A phenylalanine, flanked by leucine and isoleucine side chains, marks the site studied here on a DUF7674 family protein from the Chryseobacterium group. The site is mostly helical, with glutamine, glutamate and lysine around this hydrophobic patch. The binder was an antibody Fv. All structures and binding outcomes were computed, and none was measured experimentally.

Target sequence: MNKLNEEKAVEYIKQSFPKMESEIFSISGEHNFGCVLQLMVDRTKMLLDESNLFEIIEVIKKTEWIYKNGNSYVRYMIENIFVLCFNSLKKRAQTQQWKIIEQEICSDFLTIYNHQTQNNKMINSNY

Starting Fv: VH: QVQLVQSGAEVKKPGASVKLSCKASGFTFTDAYISWVRQAPGQGLEWMGEIDPKNGKTNYAQKFQGRVTITADTSTSTAYMELSSLRSEDTAVYYCARGGETTRRDSGAPTLIGFDSWGQGTLVTVSS VL: DIQMTQSPSSLSASVGDKVTITCHASQGLYRYLAWYQQKPGKAPKPLIYAASNLQSGVPSRFSGGGSGADYTLTISSLQPEDFATYYCQQYFNTPYTFGQGTKVEIK

A model of the two together, with the target as the first chain:
């Protein structure tokens, strides 16, 4: 099975989240997968402020599908932009909101997130 | 054994306030959310709001925003609900309930199990 | 707010009958759905959490199912102690909301 590159991943995001299509189109250049992932993070934060947990979980599950089927570059970018922002989502969420969201995160993403959180603690404690 | 014991029945006039208590035992009070749910005579169940006893943070249903205050005293493991500006429509049985968690067998992660323990209910009657 | 609609509003059945109650939500719940039993003058009793998991001490004749926005409670062989009102409740998003209830009467 062929792995998704960033262009196919962006097309999947456009099809999955039509409301983002105009924002994605306005990002010039076809190499903007990182910027698209940042838009997804920003939208997830907006959805959290609206208490729209259903759509947050949909964003996470669609991104997990891209990760599972993506090439090494797609996987790297998702880890370092989308998963990396889970800590800020947790801080922004009410405790009960985060418990529901966290239960729907796959083990691969939780493992990555937990490693990132431990690295941040080590860096902060050394300052 | 998890137990929630509520204060006794109240009779109030319109415009008054009522403050109900819910004493918890059999679990670590700060590990679970406490909700208040009411039931008017012959009617269904209505969620009013919740509190996290660990930090005192509350969340209220919009219908009760501005009239309800939920508090918790961790030293006595007791939650309180105060409802102000009472009307005859506020006549109901008021329940406290615990939002519980269990451990998922497939991942070991905690999961929410709804209201797994309820108090016995407190009747509040509002009449002229 | 998530609207919860139960069906039927009431039913009559004989001991030994299979009873099915349905609950429809105005949006998907990812199975954050509970069922409660309530008898006159008593607090609701937890039956089912996460759509299909039995609460501790609940007899195995009770089962739950469903996904998305549509859920069911089934009593496989109705017993005399099962006459009560049954409520579904979503605990996916605040405000948490309940169905209007289904009264089960034993003939």
């Amino acid at each position: 099975m062929n792995k998704l590159n960033e262009e196919k991943a962006v097309e999947y995001i456009k099809q999955s989240f039509p409301k983002m299509e105009s924002e994605i189109f306005s990002i010039s250049g076809e190499h903007n997968f990182g910027c698209v992932l940042q838009l997804m993070v920003d939208r997830t934060k907006m959805l959290l402020d609206e208490s729209n947990l259903f759509e947050i979980i949909e964003v996470i599950k669609k991104t997990e599908w891209i990760y599972k089927n993506g090439n090494s570059y797609v996987r790297y970018m998702i880890e370092n932009i989308f998963v990396l922002c889970f800590n800020s989502l947790k801080k922004r969420a009410q405790t009960q909101q985060w418990k529901i969201i966290e239960q729907e995160i796959c083990s691969d993403f939780l493992t990555i997130y937990n490693h990132q959180t431990q690295n941040n603690k080590m860096i902060n404690s050394n300052y | 054994q998890v137990q929630l014991v509520q204060s006794g029945a109240e009779v109030k006039k319109p415009g008054a306030s009522v403050k109900l208590s819910c004493k918890a035992s059999g679990f670590t009070f700060t590990d679970a959310y406490i909700s208040w749910v009411r039931q008017a005579p012959g009617q269904g169940l209505e969620w009013m709001g919740e509190i996290d006893p660990k930090n005192g943070k509350t969340n209220y249903a919009q219908k009760f925003q501005g009239r309800v205050t939920i508090t918790a005293d961790t030293s006595t493991s007791t939650a309180y609900m105060e409802l102000s500006s009472l009307r005859s429509e506020d006549t109901a049985v008021y329940y406290c309930a615990r939002g519980g968690e269990t451990t998922r067998r497939d991942s070991g992660a905690p999961t929410l199990i709804g209201f797994d323990s309820w108090g016995q209910g407190t009747l509040v009657t509002v009449s002229s | 707010d998530i609207q919860m609609t139960q069906s039927p509003s009431s039913l009559s059945a004989s001991v030994g009958d299979k009873v099915t109650i349905t609950c429809h939500a105005s949006q998907g719940l990812y199975r954050y759905l509970a069922w409660y039993q309530q008898k006159p003058g008593k607090a609701p009793k937890p039956l089912i959490y996460a759509a299909s998991n039995l609460q501790s001490g609940v007899p195995s004749r009770f089962s739950g199912g469903g996904s998305g926005a549509d859920y069911t409670l089934t009593i496989s062989s109705l017993q005399p102690e099962d006459f009560a009102t049954y409520y579904c409740q979503q605990y996916f998003n605040t405000p948490y909301t309940f169905g209007q209830g289904t009264k089960v009467e034993i003939k």

Numbering is sequential along each chain. Binder residues are labelled heavy or light, and all others belong to the target. Each design was made from, and compared with, the best so far, called the parent.

## Design 1: light CDR1 and CDR3

The first design carried light p.Tyr32Phe/p.Tyr91Asn/p.Phe92Leu/p.Asn93Leu. Light Tyr32 had rested on Ile100 and hydrogen-bonded to Gln103 and Glu104, while light Tyr91 grazed Ile100. Light Phe92 had covered Leu53, Phe54, Ile57 and Ile100, and light Asn93 lay against Leu53, hydrogen-bonding to the Ser51 backbone.

The result was a large predicted loss, with no reliable pose. Removing hydrogen-bonding groups and shrinking the central aromatic could both have contributed.

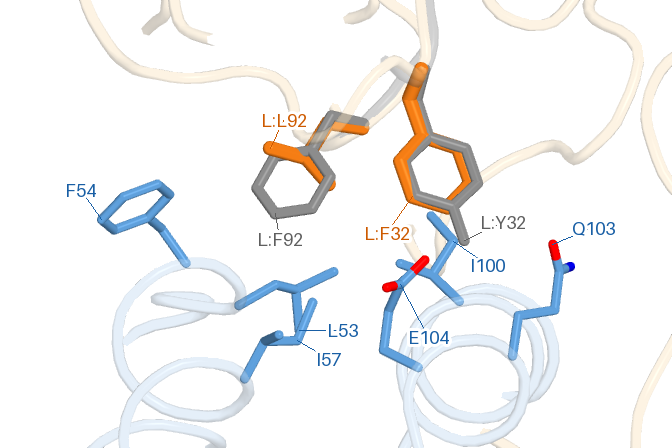
Light p.Tyr32Phe/p.Phe92Leu overlaid on the parent pose near Phe54, Ile100 and Gln103, with old side chains gray, new ones orange and target residues blue. Only one of the repeated predictions is pictured each time, with dashes for its possible hydrogen bonds; the description keeps to bonds found in a majority of the models.

## Design 2: heavy 106

Heavy p.Asp106Lys reversed the charge of a CDR3 residue that had no stable contact with the target. It was predicted to be severely damaging, and the Fv could not be placed with confidence. The contacts did not explain this.

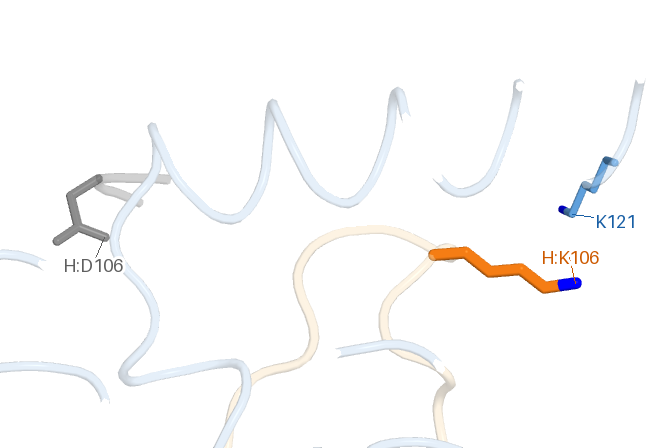
Heavy p.Asp106Lys overlaid on the parent pose, with target Lys121.

## Design 3: heavy 111

Heavy p.Thr111Ser removed a methyl group from a residue hydrogen-bonded to Gln103. This was computed to be highly unfavorable and left the pose uncertain. Since serine keeps the hydroxyl, threonine's branched shape may have helped organize the loop.

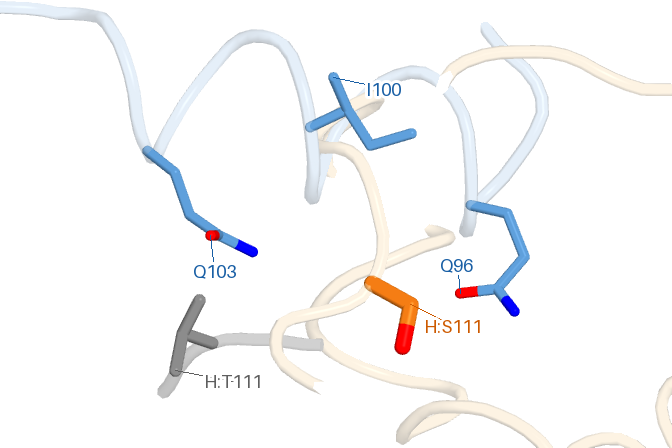
Heavy p.Thr111Ser overlaid on the parent pose, beside Gln96, Ile100 and Gln103.

## Design 4: heavy 110

Heavy p.Pro110Thr replaced a proline that only brushed Gln103. The change was predicted to be tolerated, without a gain, and was not kept. Threonine lightly touched Lys99 and Gln103, suggesting that the rigid ring was dispensable.

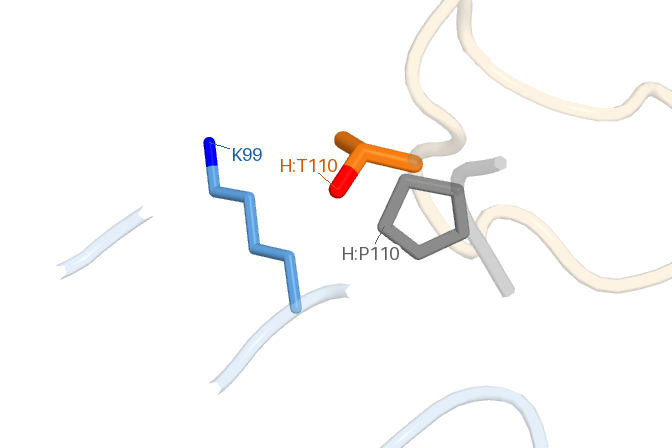
Heavy p.Pro110Thr near Lys99.

## Design 5: heavy 104

Heavy p.Arg104Lys kept the positive charge of a residue in marginal contact with Gln103. A predicted loss followed, and no dependable pose emerged. So faint a contact offered little explanation.

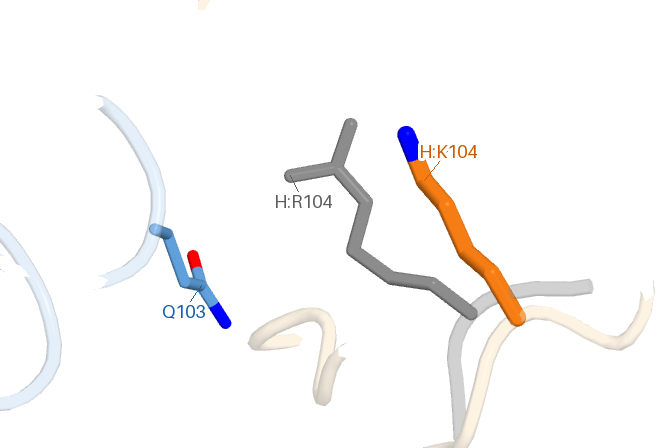
Heavy p.Arg104Lys near Gln103.

## Design 6: heavy CDR3 and the light aromatics

Heavy p.Leu112Thr was combined with light p.Tyr30Leu/p.Phe92Tyr/p.Tyr96Trp. Heavy Leu112 had packed against Ile100. Light Tyr30 had spanned Phe54, Ile57, Lys61 and Glu104 and hydrogen-bonded to Glu58, light Phe92 had covered the hydrophobic patch, and light Tyr96 had skimmed Gln96.

The set was predicted to be very damaging, and the binding mode was unresolved. Adding hydroxyls against nonpolar surface may have been costly, although no single change could be blamed.

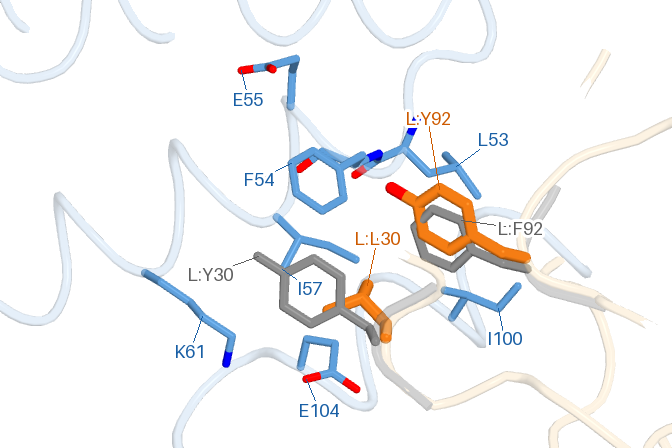
Light p.Tyr30Leu/p.Phe92Tyr overlaid on the parent pose, facing Leu53, Phe54, Ile57 and Ile100.

## Design 7: both chains

This design joined heavy p.Tyr33Glu/p.Gly100Val to light p.Tyr30Ser/p.Tyr91Asn. Heavy Tyr33 had leaned on Gln96, and heavy Gly100 had no lasting contact. Light Tyr30 had reached from Phe54 to Lys61, with light Tyr91 at the edge of Ile100.

The predicted loss was large, and no credible pose remained. Exchanging tyrosines for smaller polar residues probably removed too much packing surface.

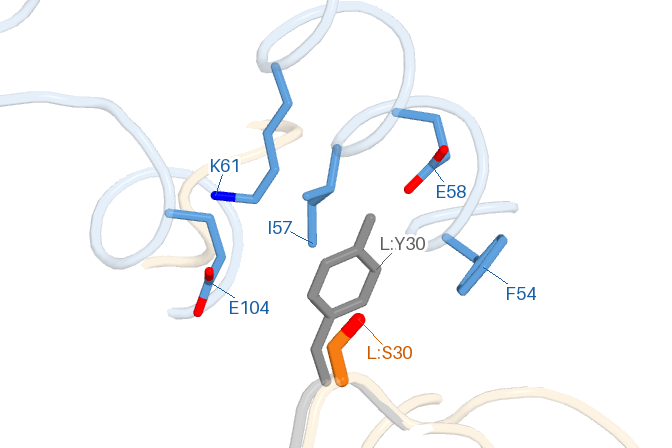
Light p.Tyr30Ser overlaid on the parent pose, beside Phe54, Ile57, Glu58 and Lys61.

## Design 8: light 30

Light p.Tyr30Leu alone replaced the tyrosine that lay across Phe54, Ile57, Lys61 and Glu104 and bonded to Glu58. It was computed to be strongly unfavorable, with no trustworthy pose. Hydrophobicity alone seemed insufficient here, as leucine has neither the broad ring nor a hydroxyl for Glu58.

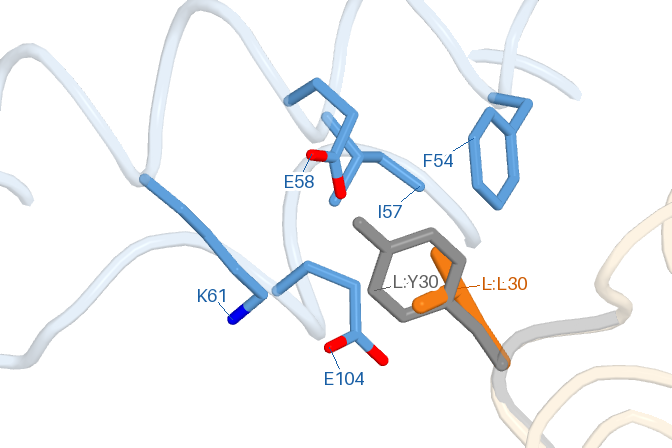
Light p.Tyr30Leu overlaid on the parent pose, beside Phe54, Ile57, Glu58 and Lys61.

## Design 9: light 28

Light p.Gly28Val added a side chain where glycine had just reached Phe54. The change was predicted to be highly damaging, and the pose became uncertain. Valine may have crowded Phe54 or strained the loop that presents light Tyr30.

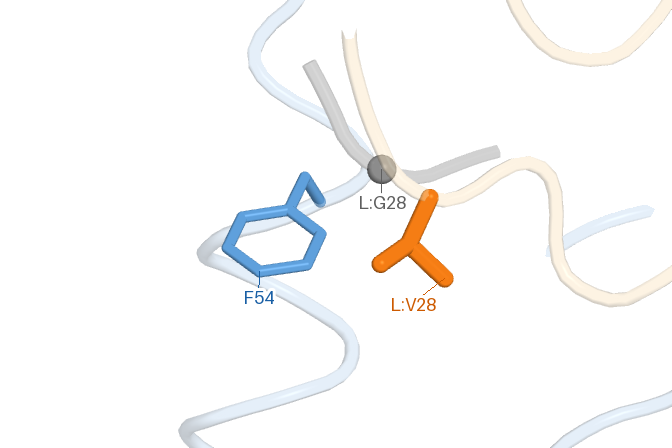
Light p.Gly28Val near Phe54.

## Design 10: along heavy CDR3

In heavy p.Gly99Leu/p.Arg104Ser/p.Asp106Lys/p.Pro110Thr, the original glycine and aspartate had lacked stable target contacts, and the arginine and proline had grazed Gln103. The combination gave a predicted gain and became the parent.

Heavy Thr110 now packed against Lys99 and heavy Leu99 brushed Gln96, while heavy Ser104 and Lys106 made no persistent contact. Heavy Tyr33 gained a hydrogen bond to the Thr95 backbone, and heavy Asp52 also bonded to Thr95. The loop may have let the heavy chain settle more closely, but no single change could be credited. Alone, heavy p.Asp106Lys had been predicted to be damaging and heavy p.Pro110Thr neutral, so context appeared to matter.

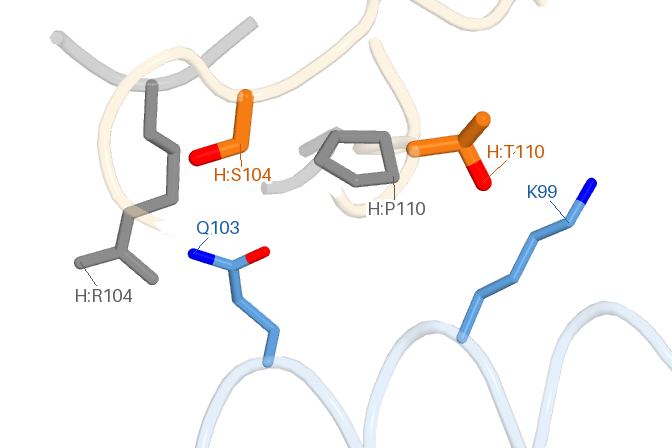
Heavy p.Arg104Ser/p.Pro110Thr with Lys99 and Gln103.

## Design 11: the interface margins

Heavy p.Glu50Arg/p.Ser107Arg/p.Ala109Ser accompanied light p.Gly28Tyr. Heavy Glu50 had hydrogen-bonded to Gln96, and heavy Ser107 had no regular partner. Heavy Ala109 and light Gly28 had lightly touched Glu102 and Phe54, respectively.

Together they were computed to be very unfavorable, yielding no reliable pose. Disrupting the Gln96 bond or again enlarging light position 28 were plausible causes.

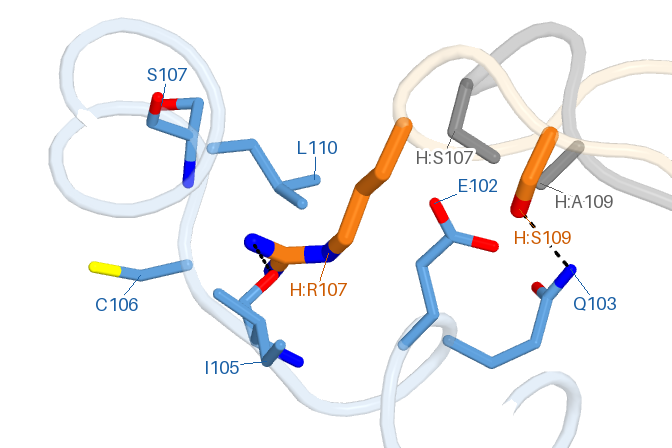
Heavy p.Ser107Arg/p.Ala109Ser near target Glu102, Gln103 and Cys106.

## Design 12: opposite Thr95 to Ile100

Heavy p.Asp52Tyr/p.Thr110Asp was paired with light p.Tyr32Phe/p.Tyr96Phe. Heavy Asp52 had bonded to Thr95 and heavy Thr110 had rested on Lys99. Light Tyr32 had packed against Ile100, and light Tyr96 had grazed Gln96.

A large predicted loss resulted, without a well-defined pose. A bulky ring may have fitted poorly at Thr95, though the other changes could equally have been responsible.

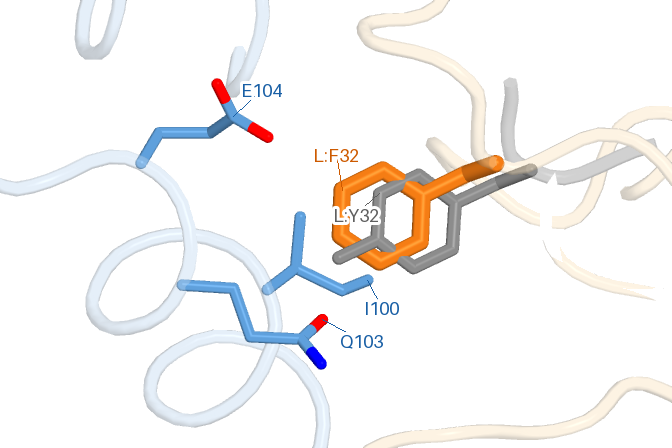
Light p.Tyr32Phe beside Ile100, Gln103 and Glu104.

## Design 13: heavy 112

Heavy p.Leu112Asp introduced a charge where leucine had lain against Ile100. This was predicted to be severely damaging, and the complex could not be modelled confidently. Burying a carboxylate against isoleucine would probably cost hydration and give little in return.

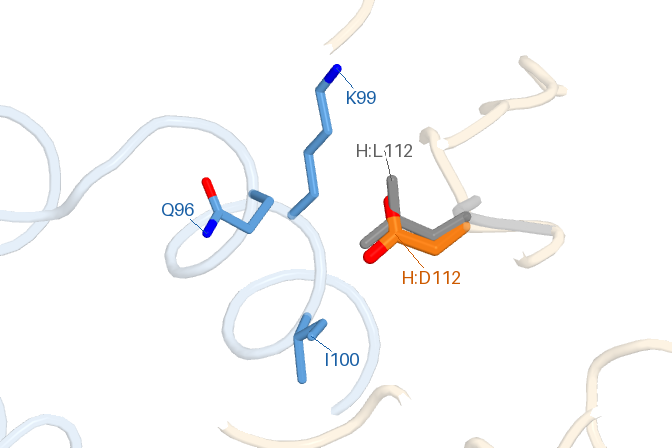
Heavy p.Leu112Asp overlaid on the parent pose, beside Gln96, Lys99 and Ile100.

## Design 14: across the site

Heavy p.Asp52Thr/p.Ala109Gly was made with light p.Tyr30Glu/p.Tyr91Ser. Heavy Asp52 had bonded to Thr95, and light Tyr30 had covered Phe54, Ile57 and Lys61 while bonding to Glu58. Heavy Ala109 and light Tyr91 had skimmed Glu102 and Ile100, respectively.

The design was computed to be unfavorable, and its pose shifted. Light Glu30 touched Ile57 and formed a salt bridge with Lys61, but sat close to Glu58 and Glu104, where repulsion may have outweighed that attraction. Heavy Thr52 merely brushed Gln96, heavy Gly109 had no stable contact, and light Ser91 still grazed Ile100. Hydrogen bonds from heavy Tyr33, Asn59 and Thr111 were lost.

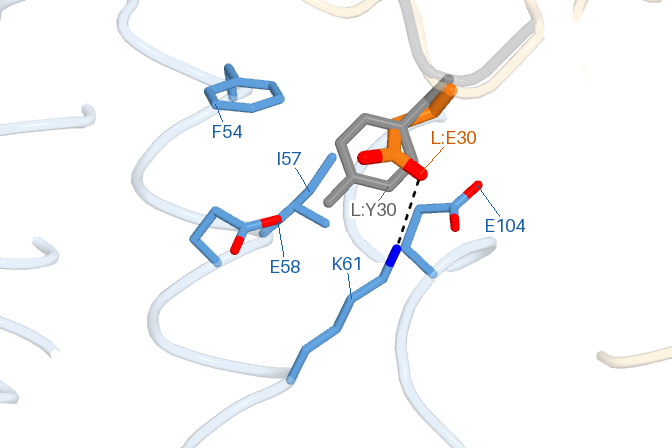
Light p.Tyr30Glu among Ile57, Glu58, Lys61 and Glu104.

## Design 15: heavy 102

Heavy p.Thr102Val exchanged a hydroxyl for a methyl at a position without sustained target contact. Predicted binding was essentially unchanged, and the parent was retained. Valine also stayed clear of the target. Heavy Thr111 lost its hydrogen bond to Gln103, which therefore seemed dispensable in this background.

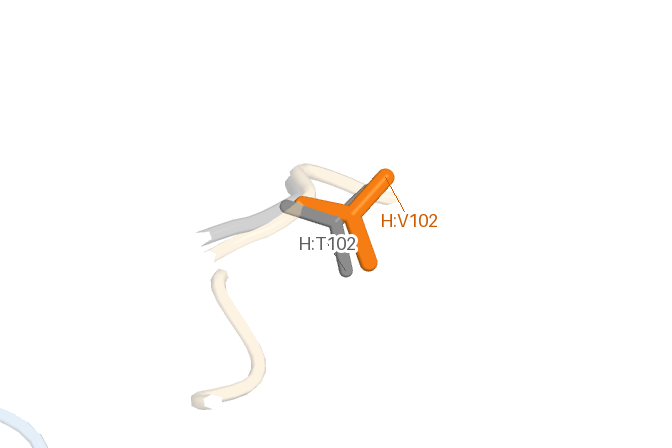
Heavy p.Thr102Val, with no target residue close enough to draw.

## Design 16: heavy 107

Heavy p.Ser107Thr slightly enlarged another residue with no steady partner. It was predicted to be tolerated but no better, and was set aside. Threonine likewise formed no lasting contact, which probably explained the indifference.

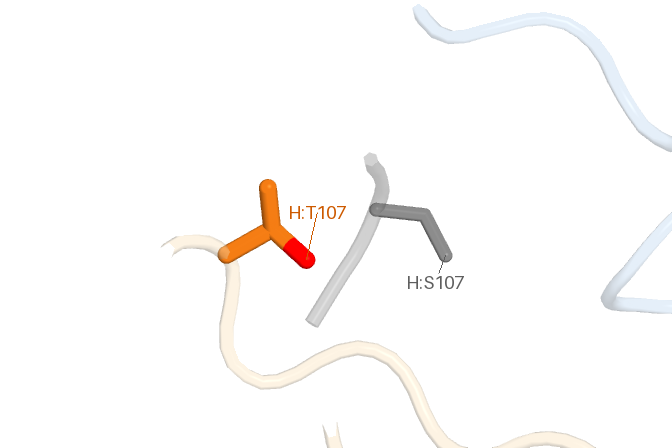
Heavy p.Ser107Thr with the parent overlaid on the new pose and no target residue close enough to draw.

## Design 17: heavy 33

Heavy p.Tyr33Leu replaced a ring that had packed against Thr95 and Gln96 and hydrogen-bonded to the Thr95 backbone. The change was predicted to be advantageous and was carried forward.

Leucine kept both packing contacts without the hydrogen bond. Heavy Leu112 gained a backbone hydrogen bond to Gln103 and light Tyr32 packed against Glu104, while heavy Asn59 and Thr111 lost their bonds to Gln94 and Gln103. The smaller side chain may have allowed the neighboring loops to seat better.

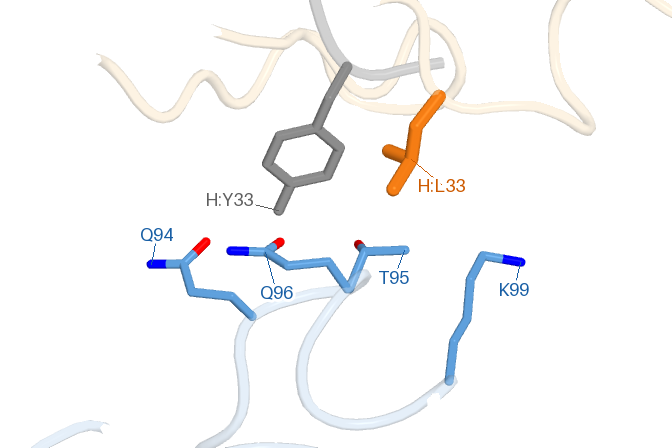
Heavy p.Tyr33Leu beside Thr95 and Gln96.

## The resulting Fv

Design 17 was the best overall, with a confidently modelled interface and a large predicted gain over the start. It carried heavy p.Tyr33Leu/p.Gly99Leu/p.Arg104Ser/p.Asp106Lys/p.Pro110Thr and an unaltered light chain.

Final Fv: VH: QVQLVQSGAEVKKPGASVKLSCKASGFTFTDALISWVRQAPGQGLEWMGEIDPKNGKTNYAQKFQGRVTITADTSTSTAYMELSSLRSEDTAVYYCARLGETTSRKSGATTLIGFDSWGQGTLVTVSS VL: DIQMTQSPSSLSASVGDKVTITCHASQGLYRYLAWYQQKPGKAPKPLIYAASNLQSGVPSRFSGGGSGADYTLTISSLQPEDFATYYCQQYFNTPYTFGQGTKVEIK

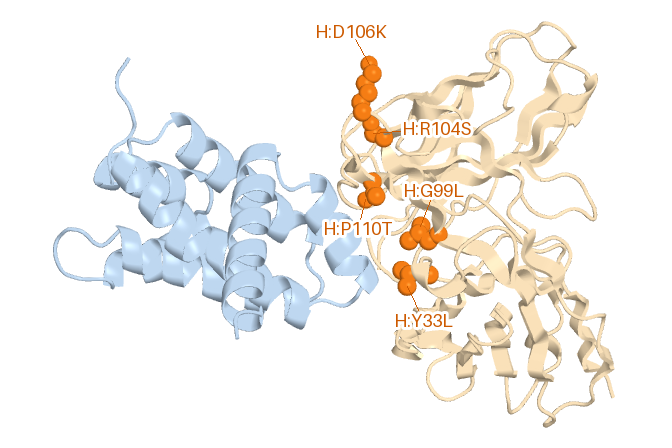
The final complex, with the target pale blue, the binder pale orange and side chains that differ from the start as orange spheres.

The predictions favored aromatic cover for the hydrophobic patch, with polar groups at its rim. Light Tyr30 lay over Phe54 and Ile57 with a hydroxyl for Glu58, and light Phe92 covered Leu53, Phe54, Ile57 and Ile100. Light Tyr32 linked Ile100 to Gln103 and Glu104, and light Asn93 bonded to the Ser51 backbone. Of these positions, only light 30 was tested alone.

On the heavy chain, the predictions favored nonpolar leucine at position 112 against Ile100, and leucine over tyrosine at position 33 against Thr95 and Gln96. Heavy Asp52 supplied a hydrogen bond to Thr95, and heavy Glu101 a salt bridge to Lys99. The models argued against burying charge at Ile100, removing the ring at light 30, enlarging light Gly28 or trimming heavy Thr111 to serine. Heavy CDR3 changes were best judged in combination, since even residues away from the target could alter predicted binding.